# Mutational analysis of a minibinder against a GIY-YIG domain-containing protein

Target, a GIY-YIG domain-containing protein from Pseudomonadota: MSTPLHLQSLPAAVVGFWWLYLLECKGGVFYAGITNDLARRYRAHASGNGARFTRARPPLRVVAMKPYPDRPAALRAEWAVKRLPRARKLAFFTGAI

Starting minibinder, 83 residues: QLSEKERKKRSKKLFKLLAKAVEKMVKKEAEKDSEDPKIRKYVSDKGIKFLYKRKGEEFVIYLPKNQIILFLTKKEFDKLFNQ

Predicted complex (target, then binder):
Amino acid sequence: MSTPLHLQSLPAAVVGFWWLYLLECKGGVFYAGITNDLARRYRAHASGNGARFTRARPPLRVVAMKPYPDRPAALRAEWAVKRLPRARKLAFFTGAI
Amino acid sequence: QLSEKERKKRSKKLFKLLAKAVEKMVKKEAEKDSEDPKIRKYVSDKGIKFLYKRKGEEFVIYLPKNQIILFLTKKEFDKLFNQ
Repeated sequence: MSTPLHLQSLPAAVVGFWWLYLLECKGGVFYAGITNDLARRYRAHASGNGARFTRARPPLRVVAMKPYPDRPAALRAEWAVKRLPRARKLAFFTGAI
Repeated sequence: QLSEKERKKRSKKLFKLLAKAVEKMVKKEAEKDSEDPKIRKYVSDKGIKFLYKRKGEEFVIYLPKNQIILFLTKKEFDKLFNQ
């Protein structure tokens, strides 16, 4: 699956911000990560060069993304979502609707 | 170093820019979809925006309070919003 088109068009004004993102991967599992360039990071995952997890279970789509003003804030959020069971990872993003 | 208040202000501005960029791209993609080019918008009383480009395939949802964008399948969307 190629990089979703809407990720390729992120405006230059977002440079320097960090993204927490959630992928659905092969086997119906979620992978959470952070990046300052989501399109590039997604391509790395899709080509098997992103992480050991996504090499074994390639990404199928981006499910969610949330911007943070700096890397430490994004890292704290990544730690929080990675600790959640699969059933609660999406709820981390949606919260109470 | 930015205060927590200033970081929140910057994050809200960033989210508005991002939401506009994503909306523009979804509209451009919907114009290419010969079967169902319609984009539907909905804003709930909780400030949740719904924007989707094709019936039954992909839902782009803006959660401004949470500063989050979701890209959901129809099944996921129905589970969250159409109980």

The site centred on the target strand spanning R61 to P67. Binder strand 4 paired with it through backbone hydrogen bonds from I69 to target M65 and from F71 to target V63. Binder helix 1 lay against target S9, P11, F17 and W19, while E76 in helix 2 formed a salt bridge with target R61, close to the like-charged target E24.

All structures and binding effects were computed, not measured, and may be mistaken. Below, residues belong to the binder unless assigned to the target.

## V22M

Here V22M was examined, and predicted binding was essentially unaffected. V22, in helix 1, had no stable target contact. The longer methionine only grazed target L10 and P11, apparently burying too little surface to matter, and was not kept.

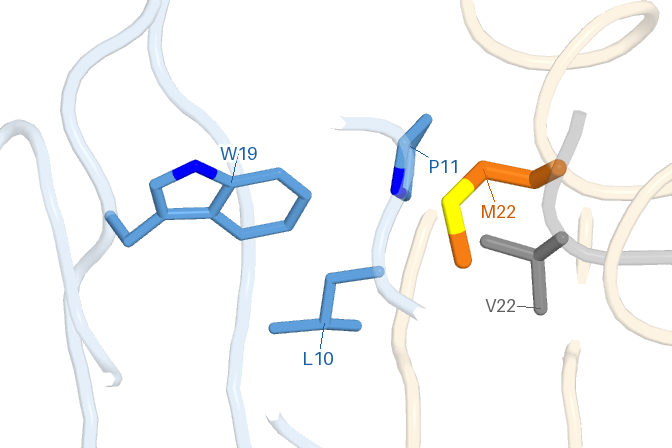
V22M near target L10, P11 and W19, with the earlier binder overlaid on the new pose (old side chain gray, new orange, target residues blue). These views use one predicted model apiece and draw its polar contacts as dashes; the text counts only contacts that most of the models share.

## L17F, F71L and L72Y

L17F, F71L and L72Y were evaluated together. This variant was predicted to bind more weakly than the starting design. In strand 4, F71 had packed against target H6, V62, V63 and M65, and L72 against target L90; L17, in helix 1, had no persistent contact. The variant could not be placed reliably. Reshaping the strand's hydrophobic side chains may have spoiled their fit, although no mutation was isolated.

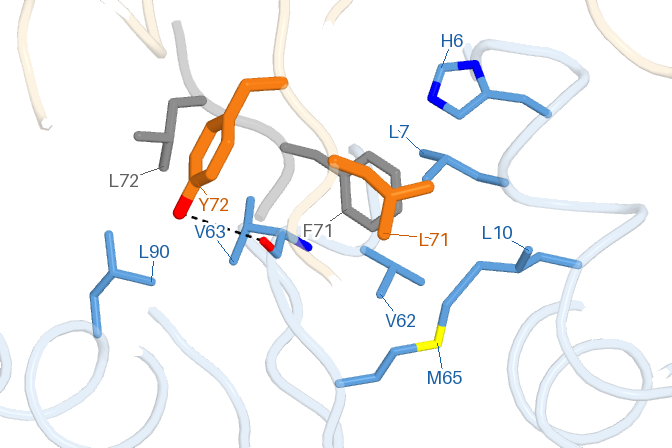
F71L and L72Y with target residues including H6, V62, V63, M65 and L90.

## R10Y, E58I and L70A

R10Y, E58I and L70A were predicted to strongly disfavor complex formation. R10 in helix 1 had lacked a stable partner, E58 in strand 3 had skimmed target H6, and L70 in strand 4 had packed against target A64 and T94. No dependable binding mode emerged. Lost leucine packing was a plausible cause, inseparable from the other changes.

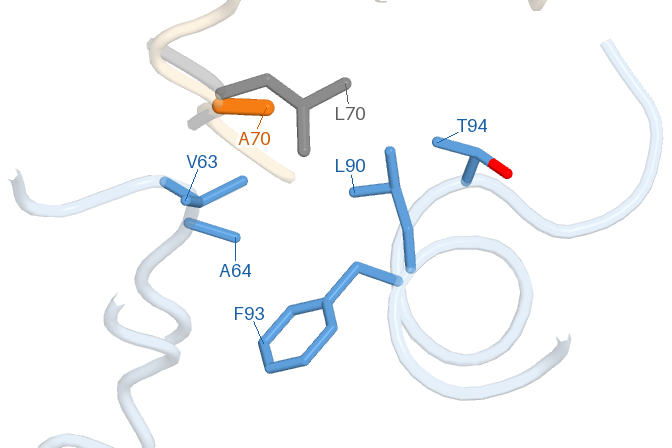
L70A overlaid on the earlier pose, with target V63, A64, L90, F93 and T94.

## F71D

Here F71D was examined alone, and predicted binding was greatly diminished. The aromatic ring had covered a largely nonpolar target patch around V62, V63 and M65, whereas the aspartate variant had no well-defined placement. Burying a carboxylate there would be costly and might also unsettle the strand pairing.

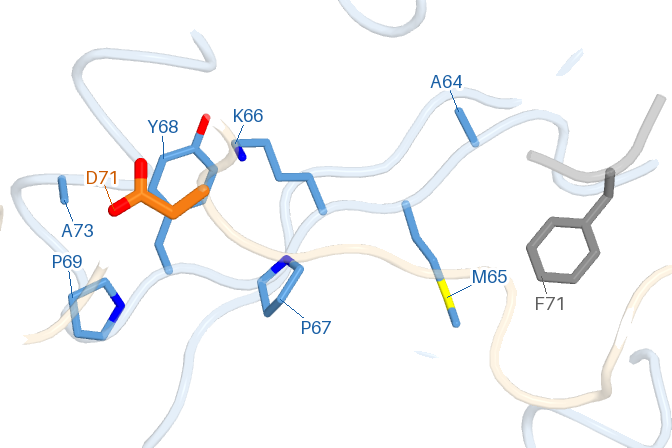
F71D overlaid on the earlier pose, with target A64 to P69 and A73.

## L18F

L18F was evaluated next. This variant was expected to bind about as strongly as the starting design, which remained the best design so far. L18, in helix 1, had rested on target W19, and phenylalanine additionally reached target L10, V14, F17 and M65. The hydrophobic surface accommodated the ring, but broader contact brought no clear advantage.

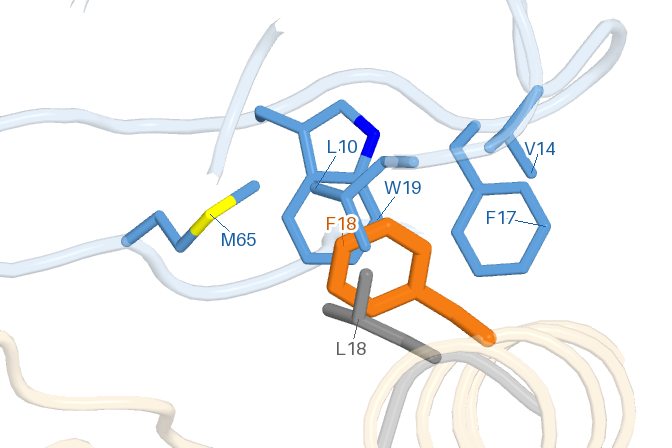
L18F among target L10, V14, F17, W19 and M65.

## I68G

I68G was predicted to favor complex formation, and this variant became the best design so far. In the loop before strand 4, I68 had packed against target K66 and F93. Glycine only brushed these residues and target M65, while E76 gained packing against target L90. A smaller, more flexible residue may have let neighbouring segments settle onto the target.

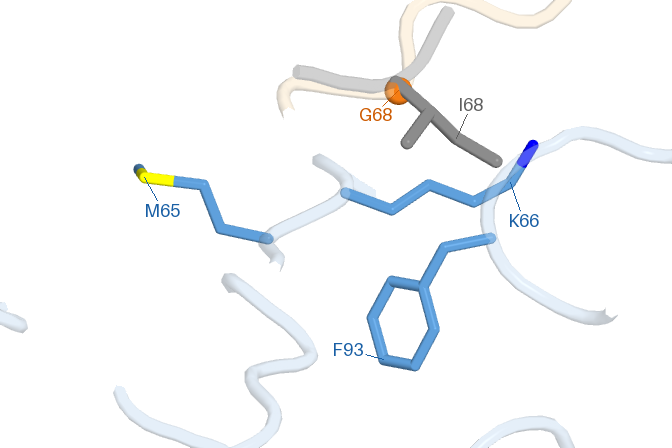
I68G beside target M65, K66 and F93.

## K75E

Here K75E was examined in the I68G background, and modelled binding was diminished. Neither residue at this helix 2 position held a target contact. Elsewhere, N66 lost its hydrogen bond to the target T94 backbone, Q67 left target P67, and I69 left target W19. The charge reversal therefore seemed to act indirectly.

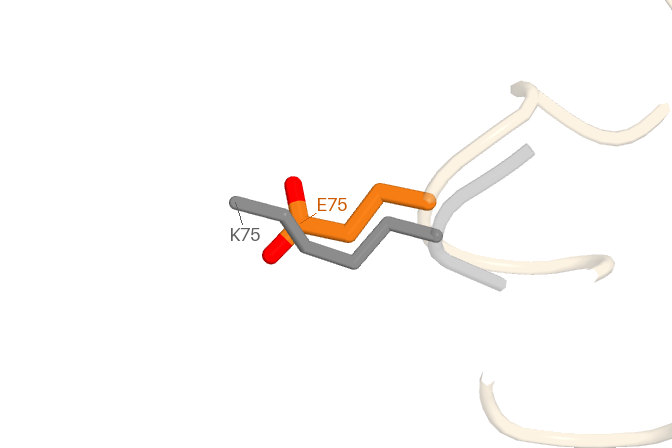
K75E, with no target residue near enough to be drawn.

## F15W, E29D and L70D

F15W, E29D and L70D were evaluated together. This variant was predicted to bind far more weakly than the best design so far. In helix 1, F15 had packed against target F17 and P67, and E29 had grazed target L5 and H6; L70 had lain against target A64 and L90. No reliable complex was obtained. A charge in L70's nonpolar surroundings was a likely liability, though the other mutations could have contributed.

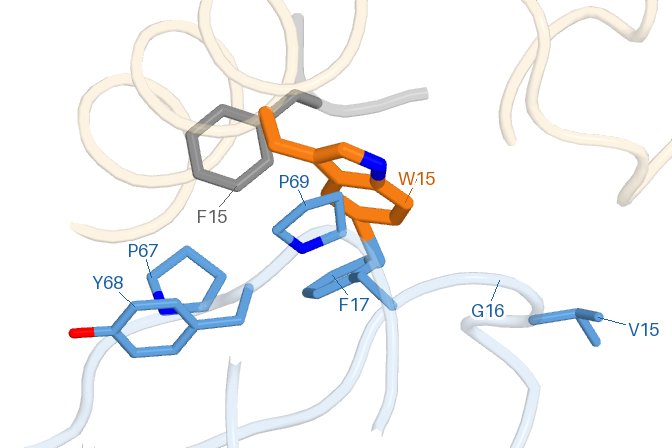
F15W near target V15 to F17 and P67 to P69.

## F15V, M25T and N66D

F15V, M25T and N66D were expected to disfavor complex formation. Valine lost F15's contacts with target F17 and P67, while position 25 in helix 1 retained target S9. Loop residue N66 had hydrogen-bonded to the backbone of target F93 and T94; aspartate, lacking the amide donor, merely skimmed target K66. E76 also lost its packing on target L90. The individual contributions remained unresolved.

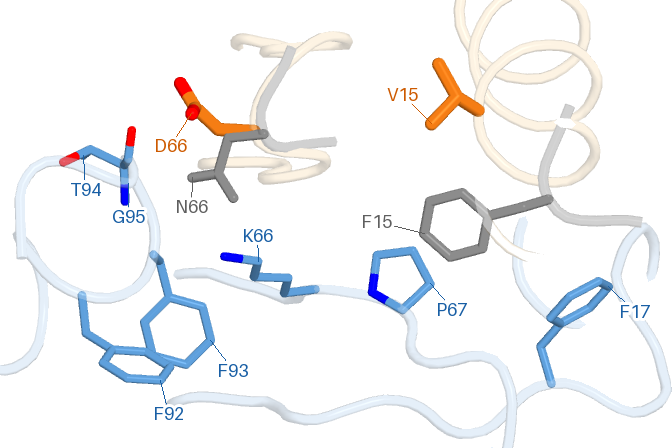
N66D and F15V with target residues including F17, K66, P67, F93 and T94.

## K12E, A21E and V22I

Here K12E, A21E and V22I, all in helix 1, were examined, and predicted binding was reduced. Position 12 remained without a partner, position 21 lost target P11, and position 22 lost its light contact with target L10. The binder shifted, separating L18 and Q67 from target P67 and breaking the N66 hydrogen bond to target T94. Glutamate may have been poorly suited to the proline surface that alanine had covered.

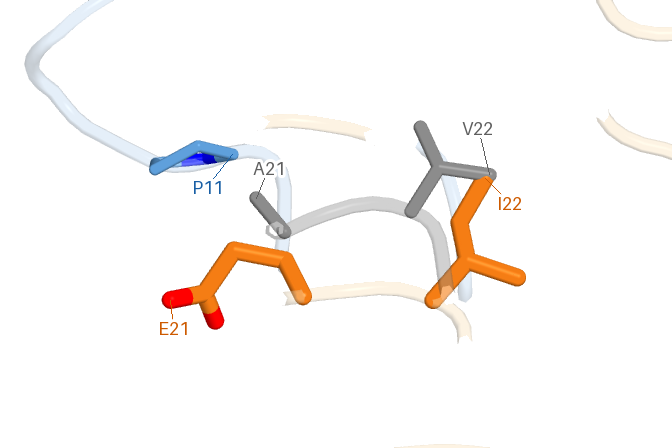
A21E and V22I near target P11, with the earlier binder overlaid on the new pose.

## L17K

L17K was evaluated alone. This variant was computed to bind about as strongly as the best design so far and was not retained. Neither side chain engaged the target consistently, which probably explained the tolerance for charge. F15 gained contact with target P69 without evident benefit.

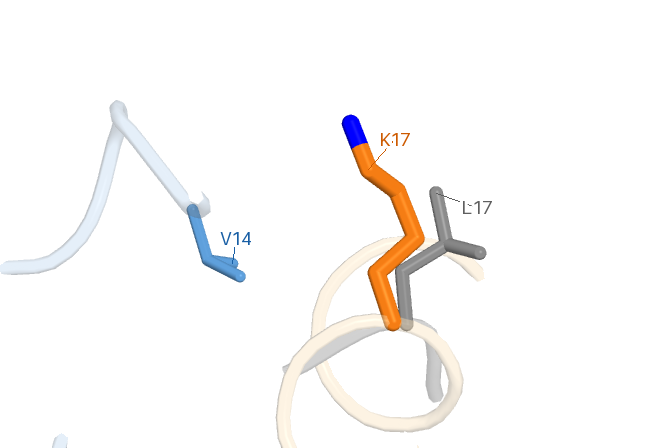
L17K near target V14.

## A19S

A19S was predicted to leave complex formation largely unaffected and was not adopted. Neither residue at this helix 1 position had a stable target contact. L18 lost target W19 and A21 lost target P11, suggesting that those particular contacts were dispensable.

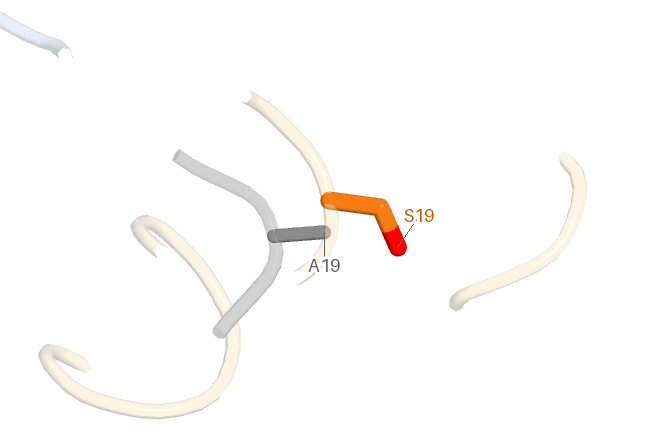
A19S, with no target residue within drawing range.

## D36G, I61T and Q67N

Here D36G, I61T and Q67N were examined, and predicted binding was greatly enhanced. All three joined I68G in the best design so far. Loop position 36 and strand 3 position 61 had no lasting target contact before or after, and loop position 67 stayed against target P67.

P64 and F81 gained packing against target T94, while L63's packing and N66's hydrogen bond there disappeared, as did the L18 contact with target W19. The mutations may have adjusted how the binder presented its nonpolar surface, but none could be credited individually.

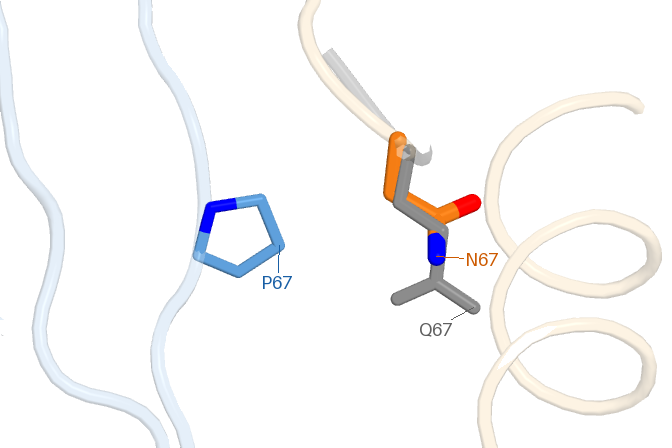
Q67N beside target P67.

## N66A

N66A was evaluated in this new background. The variant was predicted to bind about as strongly as the best design so far, and N66 was kept. Asparagine had packed against target K66 and hydrogen-bonded to the target F93 backbone; alanine only brushed target K66, T94 and G95. N67 also lost target P67, and L72 and L80 lost target L90. The hydrogen bond thus appeared nonessential.

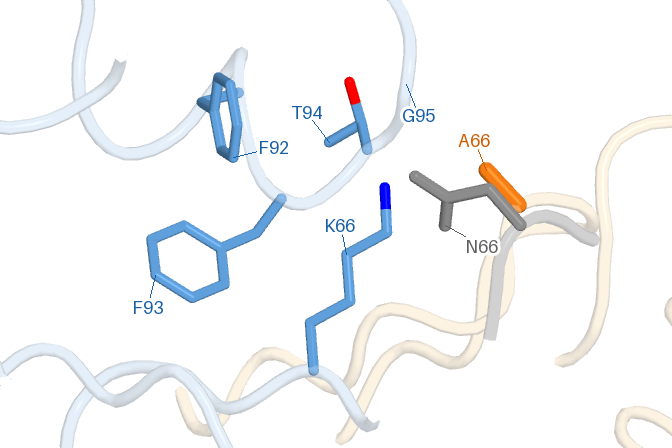
N66A with target K66 and F92 to G95.

## N67S

N67S was computed to disfavor complex formation. Serine exchanged packing against target P67 for hydrogen bonds to the backbone of target F93 and G95. L18 regained target W19, but N66, L72 and L80 lost their contacts with target F93, L90 and A91, respectively. Serine may have redirected the loop, although N66A had tolerated similar losses, so the contacts did not fully explain the result.

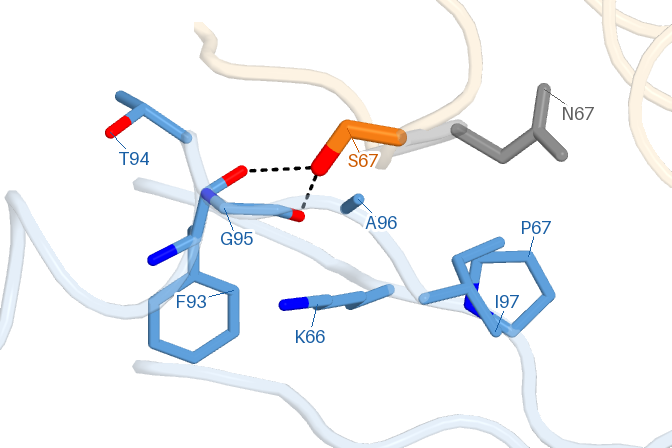
N67S with target K66, P67 and F93 to I97.

## L14G

Here L14G was examined, and predicted binding was sharply diminished. L14, in helix 1, had packed against target V14, F17 and P67. Glycine kept only marginal contact with the first two, and L80 lost target A91. Removing the side chain probably left a hydrophobic patch uncovered, and glycine may also have destabilized the helix.

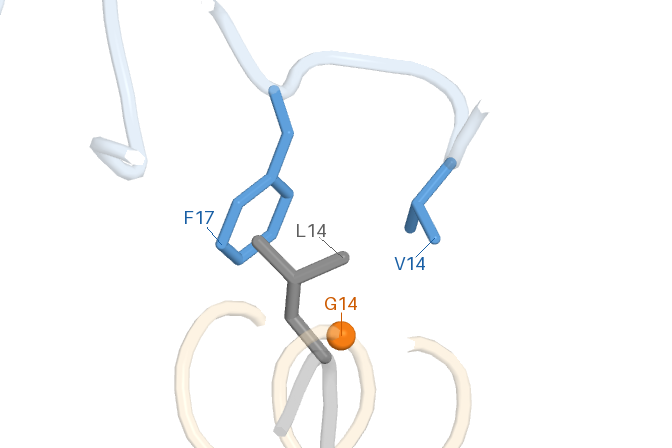
L14G near target V14 and F17, with the earlier binder overlaid on the new pose.

## L70Y, F71D and L72F

L70Y, F71D and L72F were evaluated together. This variant was expected to bind far more weakly than the best design so far. L70 had contacted target L90, F93 and T94, F71 had covered the target patch around V63, and L72 had met target L90. The variant's position on the target was uncertain. Because F71D alone had been very damaging in the starting design, little could be inferred about the flanking aromatics.

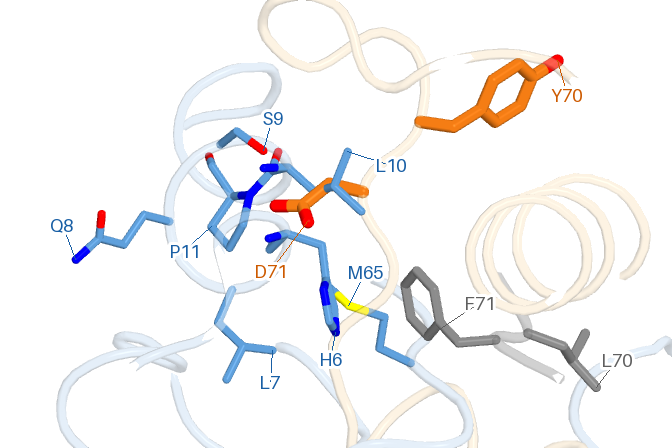
F71D and L70Y overlaid on the earlier pose, with target H6 to P11 and M65.

## L18W

L18W was predicted to strongly disfavor complex formation. Leucine had packed against target V14 and P67, whereas tryptophan lay against target P11, W19 and M65, and L70 gained target A64. Since phenylalanine had been tolerated, albeit in the starting design, the larger indole may have exceeded the space available under helix 1.

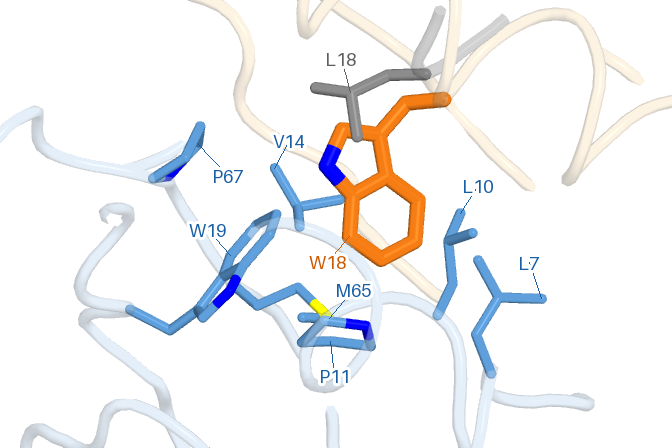
L18W among target residues including P11, V14, W19, M65 and P67.

## Final design and interface preferences

The best design overall carried D36G, I61T, Q67N and I68G. It was predicted to bind far better than the starting design, with a confidently modelled interface.

Final sequence: QLSEKERKKRSKKLFKLLAKAVEKMVKKEAEKDSEGPKIRKYVSDKGIKFLYKRKGEEFVTYLPKNNGILFLTKKEFDKLFNQ

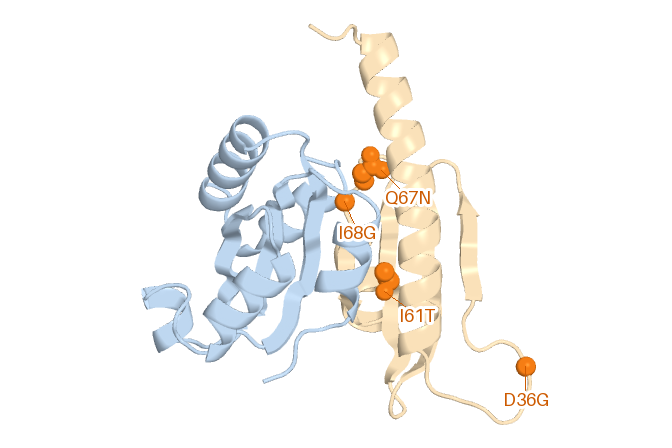
The final complex, with the target pale blue, the binder pale orange and side chains differing from the start as orange spheres.

The predictions favored a hydrophobic binder strand paired with target V63 and M65: I69 against target L10 and M65, aromatic F71 over the patch around target V63, and leucines 70 and 72 against target L90. In helix 1, they favored leucine at position 14 and leucine, or possibly phenylalanine, at 18. Glycine was preferred to isoleucine at 68, and G36, T61 and N67 were favored as a set, accompanied by P64 and F81 packing against target T94.

Positions 17, 19, 22 and 66 tolerated the single mutations tested. The predictions argued against aspartate at 71, glycine at 14, tryptophan at 18, serine at 67 and glutamate at 75. They also disfavored shortening or charging L70, although that evidence came only from combined mutations.